# Fitting a nanobody to an isochorismatase family protein

How can a binder cover a greasy patch while satisfying the polar groups around it? That is the problem posed by this site on an isochorismatase family protein from Enterobacteriaceae. A helix and its neighboring loops mix aromatic and aliphatic side chains with amides and an acid, which pay a price if they lose contact with water and find no new partner.

The target sequence is: MANKVNWSITPSRSLLLVHDMQNFFLNPLPELLRNTLLTNCAQLLAWARGQSIPVVYTGQKGSMNAKERGLLYDFWGVGMDADPVHTAITPLLSPQPGEPVLKKWRYSAFFSSELANIFSDQQRDQIIICGVYAQIGILTTALDAYSRDIEVFLVRDAIADFSQAAHQRM

The starting binder, a nanobody of 115 residues, is: QVQLQESGGGLVQAGGSLRLSCAASGSISSLGMVTWYRQAPGKQREWVATMLQGGSTLYASSVEGRFTLSRDNAKNTVYLQMNSLKPEDTAVYYCNLYYNGREYWGQGTQVTVSS

Here is the predicted structure of the unmutated complex.
């Protein structure tokens, strides 16, 4: 069982990360799974806002060139285009004023972003993560947070994996 | 229209246990996100524990390891099992349901832990 059902969260120490909830990543998910994921993320978001927990979003930039994507280009090719329909964070989870949207360049949300500074500036050392995909971006972000002495809380019902995405037909 | 009914509060000695229930009724097809809050006299309302619709649970650090959420989907009821109770757990406990973008509140149930 590695799963501990009891999470020890202190709202005044916490930050909610809404990870890569962009239409590009959500559209391949089976409809039932996608709707369940969105419902759970929306509930978590409402809870966090009610606790005055800072909310930070990440999103990948569309149309990254090879330099911007680095090794991701070698594994996944060009990735998401810049079409706002694809790059947009799903409207159900729209950011509010004061909730930054950080550009994500690699698997870890900390890489080349303001995320670490936000934790330091707001004196927070617990991260609650929801969004997509569990492998690999969320896992990498969680390990990076842990190495920075940030306690990590993964909300399983508000996370989906790329293995759950619908297969593209060729 | 959704209604919440809390039950299970009472007087208990320190170290004892209680189980609170939050039962939802009315126009509800499935239990949404259920949150327990508590408010002690002279203090602000404090978050205690939350169960998401998918079953994931989150606990405040003050109750972690002592309180456990569970649910019965057939009865649209969430339970808060409170073990190893301390006098500082004394409060009115409120159930909150977040369902289809709306919040619903129970009336509260008093928990008193004597030393």
């Amino acid at each position: 069982m590695a799963n501990k059902v009891n999470w020890s969260i202190t709202p005044s120490r916490s930050l909610l990360l809404v990870h890569d909830m962009q239409n590009f990543f959500l559209n391949p998910l089976p409809e039932l799974l996608r709707n369940t994921l969105l419902t759970n993320c929306a509930q978590l978001l409402a809870w966090a806002r009610g606790q005055s927990i800072p909310v930070v979003y990440t999103g990948q930039k569309g149309s990254m060139n090879a330099k911007e994507r680095g090794l991701l280009y070698d594994f996944w090719g060009v990735g998401m285009d810049a079409d706002p329909v694809h790059t947009a964070i799903t409207p159900l989870l729209s950011p509010q004023p004061g909730e930054p949207v950080l550009k994500k360049w690699r698997y870890s949300a900390f890489f080349s972003s303001e995320l670490a500074n936000i934790f330091s500036d707001q004196q927070r050392d617990q991260i609650i993560i929801c969004g997509v995909y569990a492998q690999i971006g969320i896992l990498t972000t969680a390990l990076d947070a842990y190495s920075r002495d940030i306690e990590v809380f993964l909300v399983r019902d508000a996370i989906a994996d790329f293995s759950q995405a619908a297969h593209q037909r060729m | 229209q959704v209604q919440l009914q809390e039950s299970g509060g009472g007087l208990v000695q320190a170290g004892g246990s209680l189980r609170l229930s939050c039962a939802a009724s009315g126009s509800i097809s499935s239990l949404g996100m259920v949150t327990w809050y508590r408010q002690a006299p002279g203090k602000q309302r404090e978050w205690v524990a939350t169960m998401l619709q998918g079953g994931s649970t989150l606990y405040a650090s003050s109750v972690e390891g002592r309180f456990t959420l569970s649910r019965d989907n057939a009865k649209n009821t969430v339970y808060l099992q409170m073990n190893s109770l301390k006098p500082e757990d004394t409060a009115v406990y409120y159930c909150n349901l977040y369902y289809n973008g709306r919040e619903y509140w129970g009336q509260g149930t008093q928990v008193t832990v004597s030393s």

All structures and outcomes here are computed predictions and may not reflect real binding. Residues are numbered sequentially along each chain, with no antibody numbering scheme. Each mutant is made from, and compared with, the current lead, which at first is the starting nanobody.

## The CDR1 and CDR2 side chains

Hypothetically, would M33Y in CDR1 and Y59Q in CDR2 together make the binder better or worse? Worse, by prediction. One swap trades a flexible side chain for a ring, and the other trades a ring for an amide. Neither the start nor the mutant has a reliable placement on the target, so contacts cannot explain the result, and the starting sequence stays.

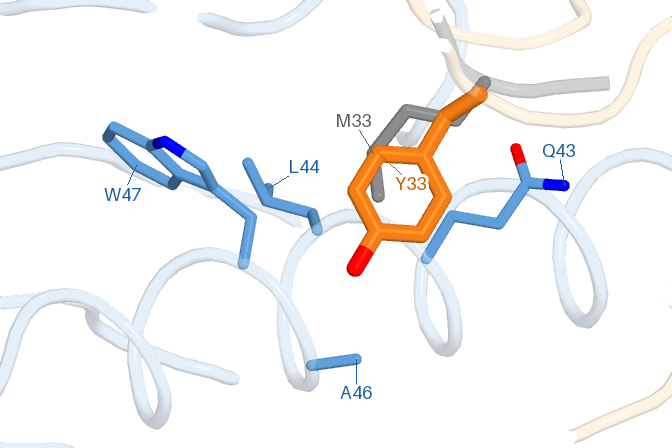
M33Y near target Gln43, Leu44, Ala46 and Trp47, with the old side chain in gray, the new one in orange and target residues in blue. Only one of the repeated predictions is pictured each time, with dashes for its possible hydrogen bonds; a bond that most other predictions lack is treated as absent in the text.

True or false: L58W in CDR2 weakens binding? False, predicted binding is stronger. With Leu58 the binder has no settled position, whereas Trp58 lies against target Ile9, Leu44 and Trp47. The broad indole ring probably covers this hydrophobic patch well enough to anchor the nanobody. This mutant becomes the current lead.

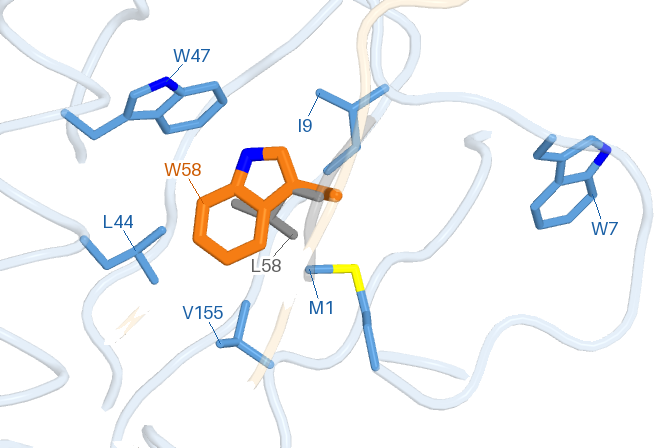
L58W with target Ile9, Leu44, Trp47 and their neighbors.

Would M33F be preferred over the current lead? No, the lead is predicted to bind far better. Its Met33 rests on target Gln43 and Trp47, and with phenylalanine the model cannot place the binder confidently. Both side chains are hydrophobic, so shape may be the issue: methionine can bend into a space that a rigid ring cannot.

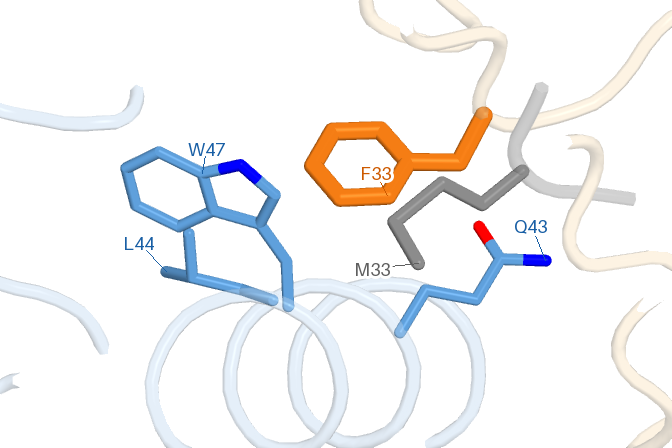
M33F beside target Gln43, Leu44 and Trp47.

## CDR3 and the middle of CDR2

Is Y99Q in CDR3 something I'd regret ordering? No, it greatly improves predicted binding. Yet neither tyrosine nor the smaller, polar glutamine keeps a consistent contact with the target, so the contacts leave this gain unexplained. An effect on the loop's own shape is one possibility. Y99Q joins L58W in the current lead.

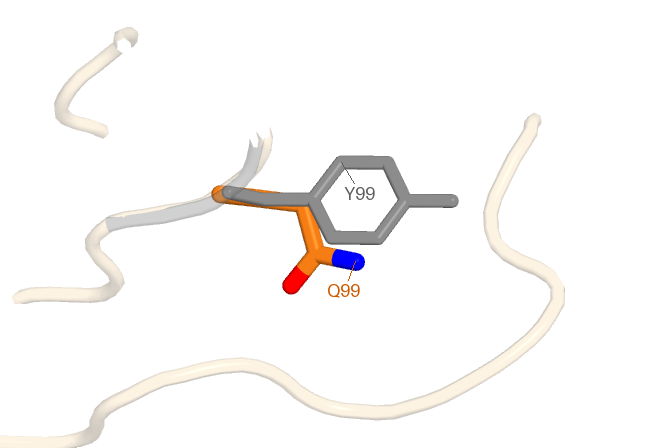
Y99Q, with no target residue close enough to draw.

Is binding worse or better with T50S and L52D, both in CDR2? Far worse, as modelled. In the lead, Thr50 touches and hydrogen-bonds to target Trp47, while Leu52 sits against target Gln43. The mutant has no dependable pose. Serine removes a methyl group and aspartate puts a charge where a hydrocarbon was, but this pair cannot show how much each matters.

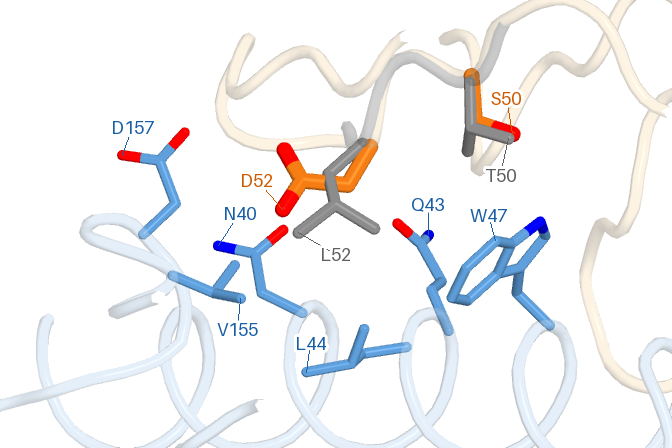
L52D and T50S laid onto the earlier design's pose, near target Asn40, Gln43, Leu44, Trp47 and Asp157.

Would T50V help or hurt the interaction? It is predicted to hurt badly. Valine has nearly the shape of threonine, with a methyl in place of the hydroxyl, so it still touches target Trp47 but loses the hydrogen bond. That loss may contribute in this particular sequence, though it need not be the whole explanation. The lead keeps Thr50.

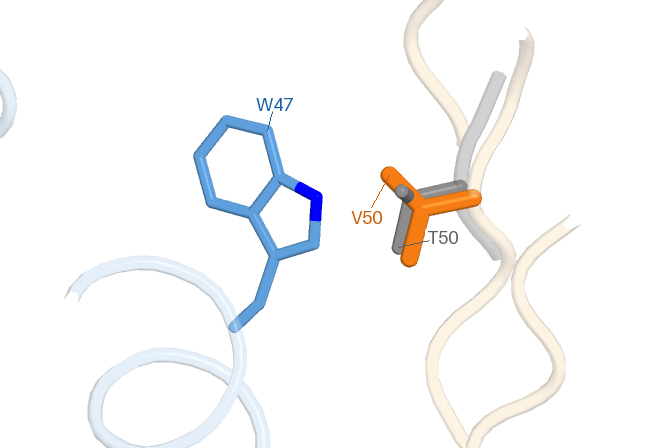
T50V next to target Trp47.

## Aromatic side chains and their surroundings

Suppose Y59I in CDR2 and Y98G in CDR3 are made together: better or worse? Much worse, the prediction says. The lead's Tyr59 only grazes target Ser8 and Ile9, while its Tyr98 leans on Gln43 and Ala46 of the target helix. The mutant's placement is uncertain. Glycine removes that helix contact and may loosen CDR3, making it a plausible cause, but the two swaps are not separated.

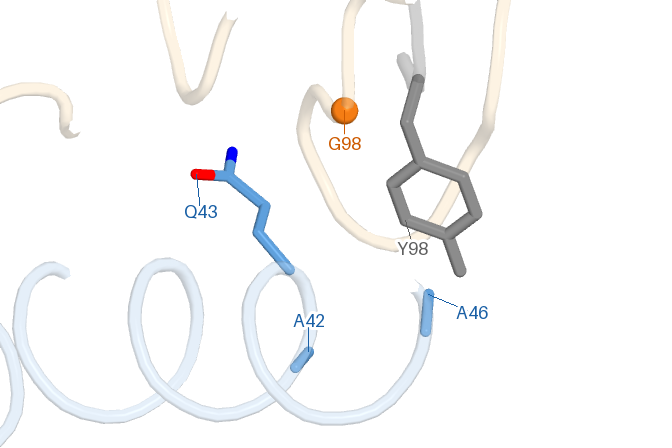
Y98G beside target Ala42, Gln43 and Ala46.

True or false: going back with W58L weakens the binder? True, its predicted binding is weaker. Leu58 still reaches target Ile9 and Trp47 but loses target Leu44. The binder's own framework Trp47 picks up a contact with target Ile9, apparently without making up the difference. This supports the idea that the patch suits a large ring, and Trp58 stays.

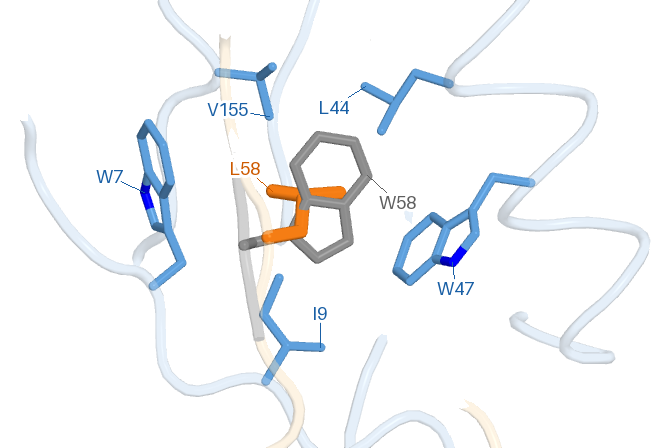
W58L with target Trp7, Ile9, Leu44, Trp47 and Val155.

Would a mutant with M33Q and G54E beat the current lead? No, the lead is expected to bind much better. Met33 lies against target Gln43 and Trp47, and the backbone of Gly54 in CDR2 hydrogen-bonds to target Asn40. After the swaps, no trustworthy pose remains. Glutamine may be too polar for the first spot, or glutamate may strain the turn and bring a negative charge near target Asp157.

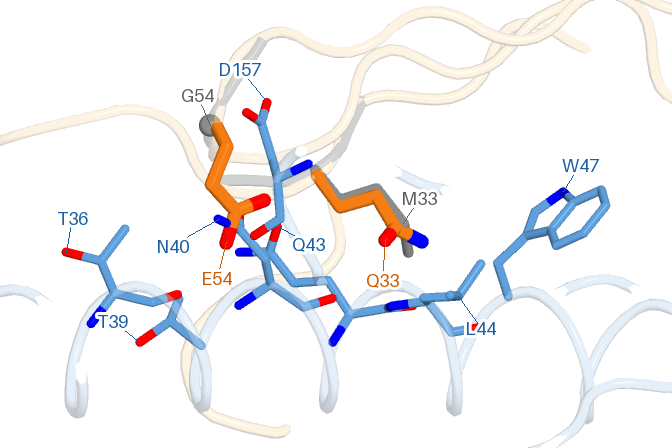
M33Q and G54E laid onto the earlier design's pose, near target Asn40, Gln43, Trp47 and Asp157.

Would I regret ordering Y98T? Probably, since computed binding gets worse. Tyr98 covers target Gln43 and Ala46, whereas threonine just brushes Gln43 and misses Ala46. Both carry a hydroxyl, so the ring's reach and flat surface are the likely advantage. Tyr98 remains in the lead.

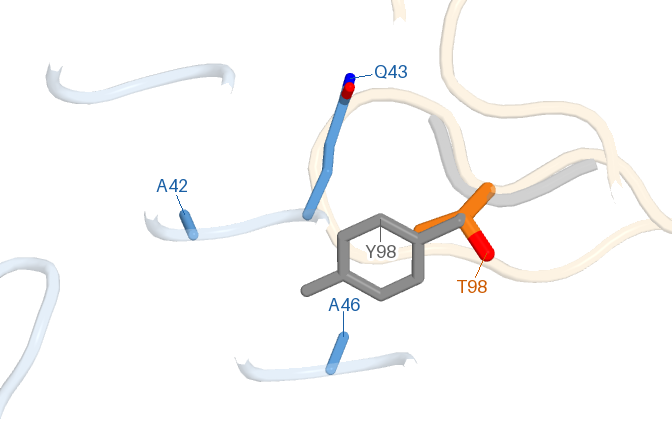
Y98T beside target Ala42, Gln43 and Ala46.

## Around target Trp47 and Asp157

Is binding better or worse with the CDR2 swaps T50W and S56N? It is predicted to be far worse. In the lead, Thr50 contacts and hydrogen-bonds to target Trp47. Ser56 nestles against target Asp157, hydrogen-bonding through both backbone and side chain. The mutant cannot be placed with confidence. Either larger side chain could crowd a close fit, so neither can be blamed alone.

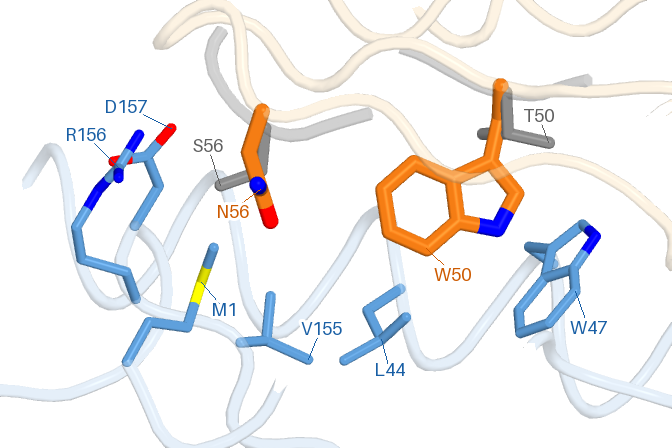
S56N and T50W with target Leu44, Trp47, Val155, Arg156 and Asp157.

Would T50V help or hurt when paired with E103H in CDR3? The pair helps, according to the prediction. As before, Val50 touches target Trp47 without the hydrogen bond, and neither Glu103 nor His103 holds a lasting target contact. Since T50V alone fares badly in the same lead, E103H makes the difference between those two mutants, although the contacts do not say how.

Removing a negative charge might matter, but E103H is not tested by itself. The hydrogen bond at position 50 is evidently dispensable in this setting, and both swaps enter the current lead.

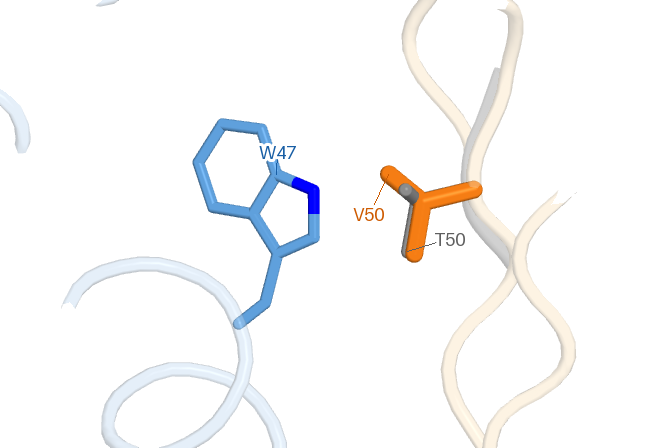
T50V against target Trp47.

What if L52D is made on its own: better or worse? Far worse, in the model. Leu52 rests on target Gln43, and with aspartate the binder's position becomes uncertain. A carboxylate is costly to bury without a partner, and target Asp157 nearby may repel it. This suggests that L52D could also account for the earlier loss alongside T50S.

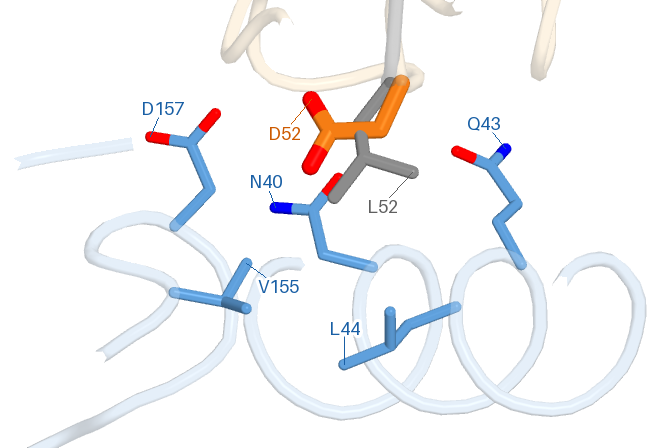
L52D laid onto the earlier design's pose, near target Asn40, Gln43, Leu44, Val155 and Asp157.

True or false: V50I with W58Y makes a weaker binder? True, predicted binding falls sharply. The lead's Val50 and Trp58 both touch target Trp47, with Trp58 also covering target Ile9 and Leu44. The mutant has no convincing pose. The swaps look conservative, but isoleucine adds bulk while tyrosine offers a smaller ring, and either could upset their shared fit.

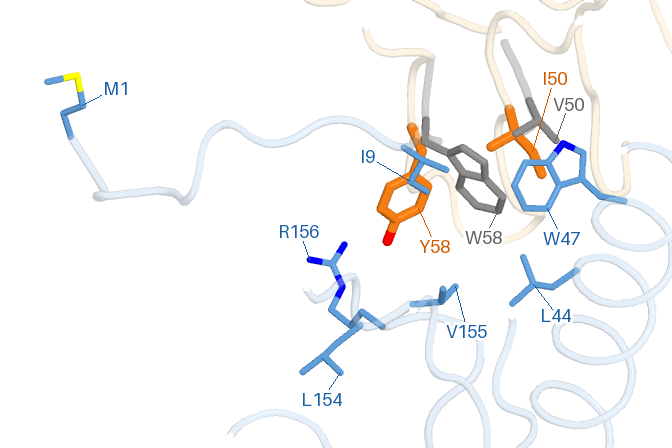
W58Y and V50I with target Ile9, Leu44, Trp47 and their neighbors.

Would S56H be preferred over the current lead? No, the lead has the better predicted binding. Histidine keeps its backbone hydrogen bond and contact with target Asp157 and reaches target Val155, but serine's side-chain bond to Asp157 is gone. So are the backbone bonds from binder Gly54 to target Asn40 and from binder Gly55 to target Asp157. The ring probably nudges the whole turn out of position.

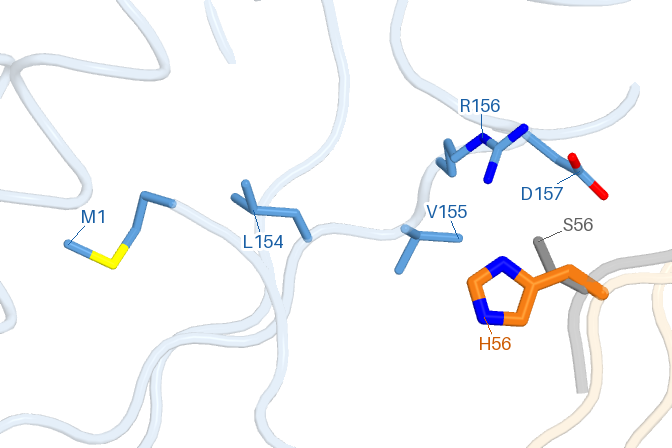
S56H near target Leu154, Val155, Arg156 and Asp157.

Is S56Y an order I'd regret? Very likely, as modelled binding gets much worse. Tyrosine touches target Val155 and Asp157, keeps the backbone bond to Asp157 and adds a hydrogen bond to the backbone of target Leu154. However, serine's side-chain bond and the same bonds from binder Gly54 and Gly55 are lost. The new contacts seem a poor exchange for a well-seated turn, and Ser56 stays.

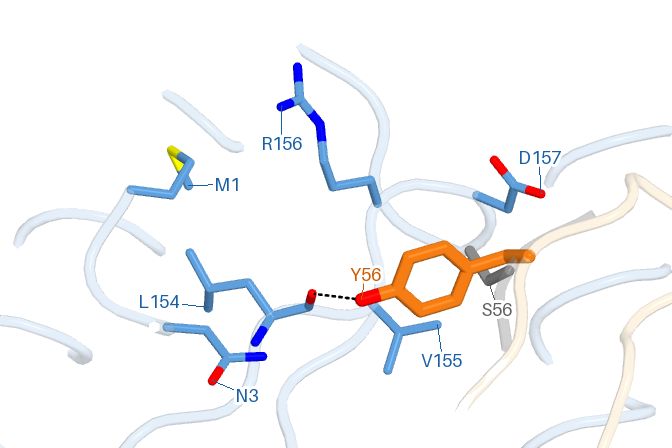
S56Y near target Leu154, Val155, Arg156 and Asp157.

## The interface as a whole

The best design overall carries T50V, L58W, Y99Q and E103H. It is predicted to bind far better than the start, with a confidently modelled interface.

Its sequence is: QVQLQESGGGLVQAGGSLRLSCAASGSISSLGMVTWYRQAPGKQREWVAVMLQGGSTWYASSVEGRFTLSRDNAKNTVYLQMNSLKPEDTAVYYCNLYQNGRHYWGQGTQVTVSS

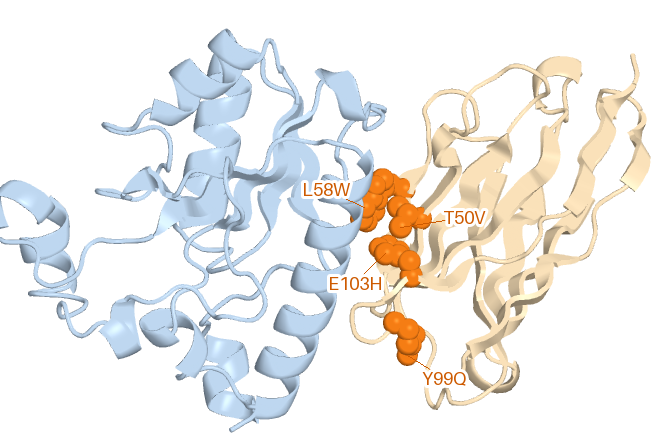
The whole final complex, with the target in pale blue, the binder in pale orange and side chains that differ from the start as orange spheres.

What does this target want from a binder? The predictions favor close hydrophobic cover around target Trp47. That means a large indole at binder position 58 extending to target Ile9 and Leu44, a flexible methionine at 33 and a compact side chain at 50, where valine is favored only in company with His103. Binder Leu52 and Tyr98 supply nonpolar surface against target Gln43, with the tyrosine also reaching Ala46.

At the polar rim, they favor a CDR2 turn with small side chains. Binder Gln53 hydrogen-bonds to target Gln43, Gly54 to Asn40, and Gly55 and Ser56 to Asp157. The framework contributes too, though no swap tests it: binder Tyr37 bonds to target Gln51, binder Glu64 bonds to target Ser8, and binder Trp47 lies against target Pro11, Trp47 and Gln51. Gln99 and His103 are favored for reasons the contacts do not reveal.

The predictions argue against a ring at binder position 33, an acid at 52, bulky side chains at 56, and smaller replacements for Trp58 or Tyr98.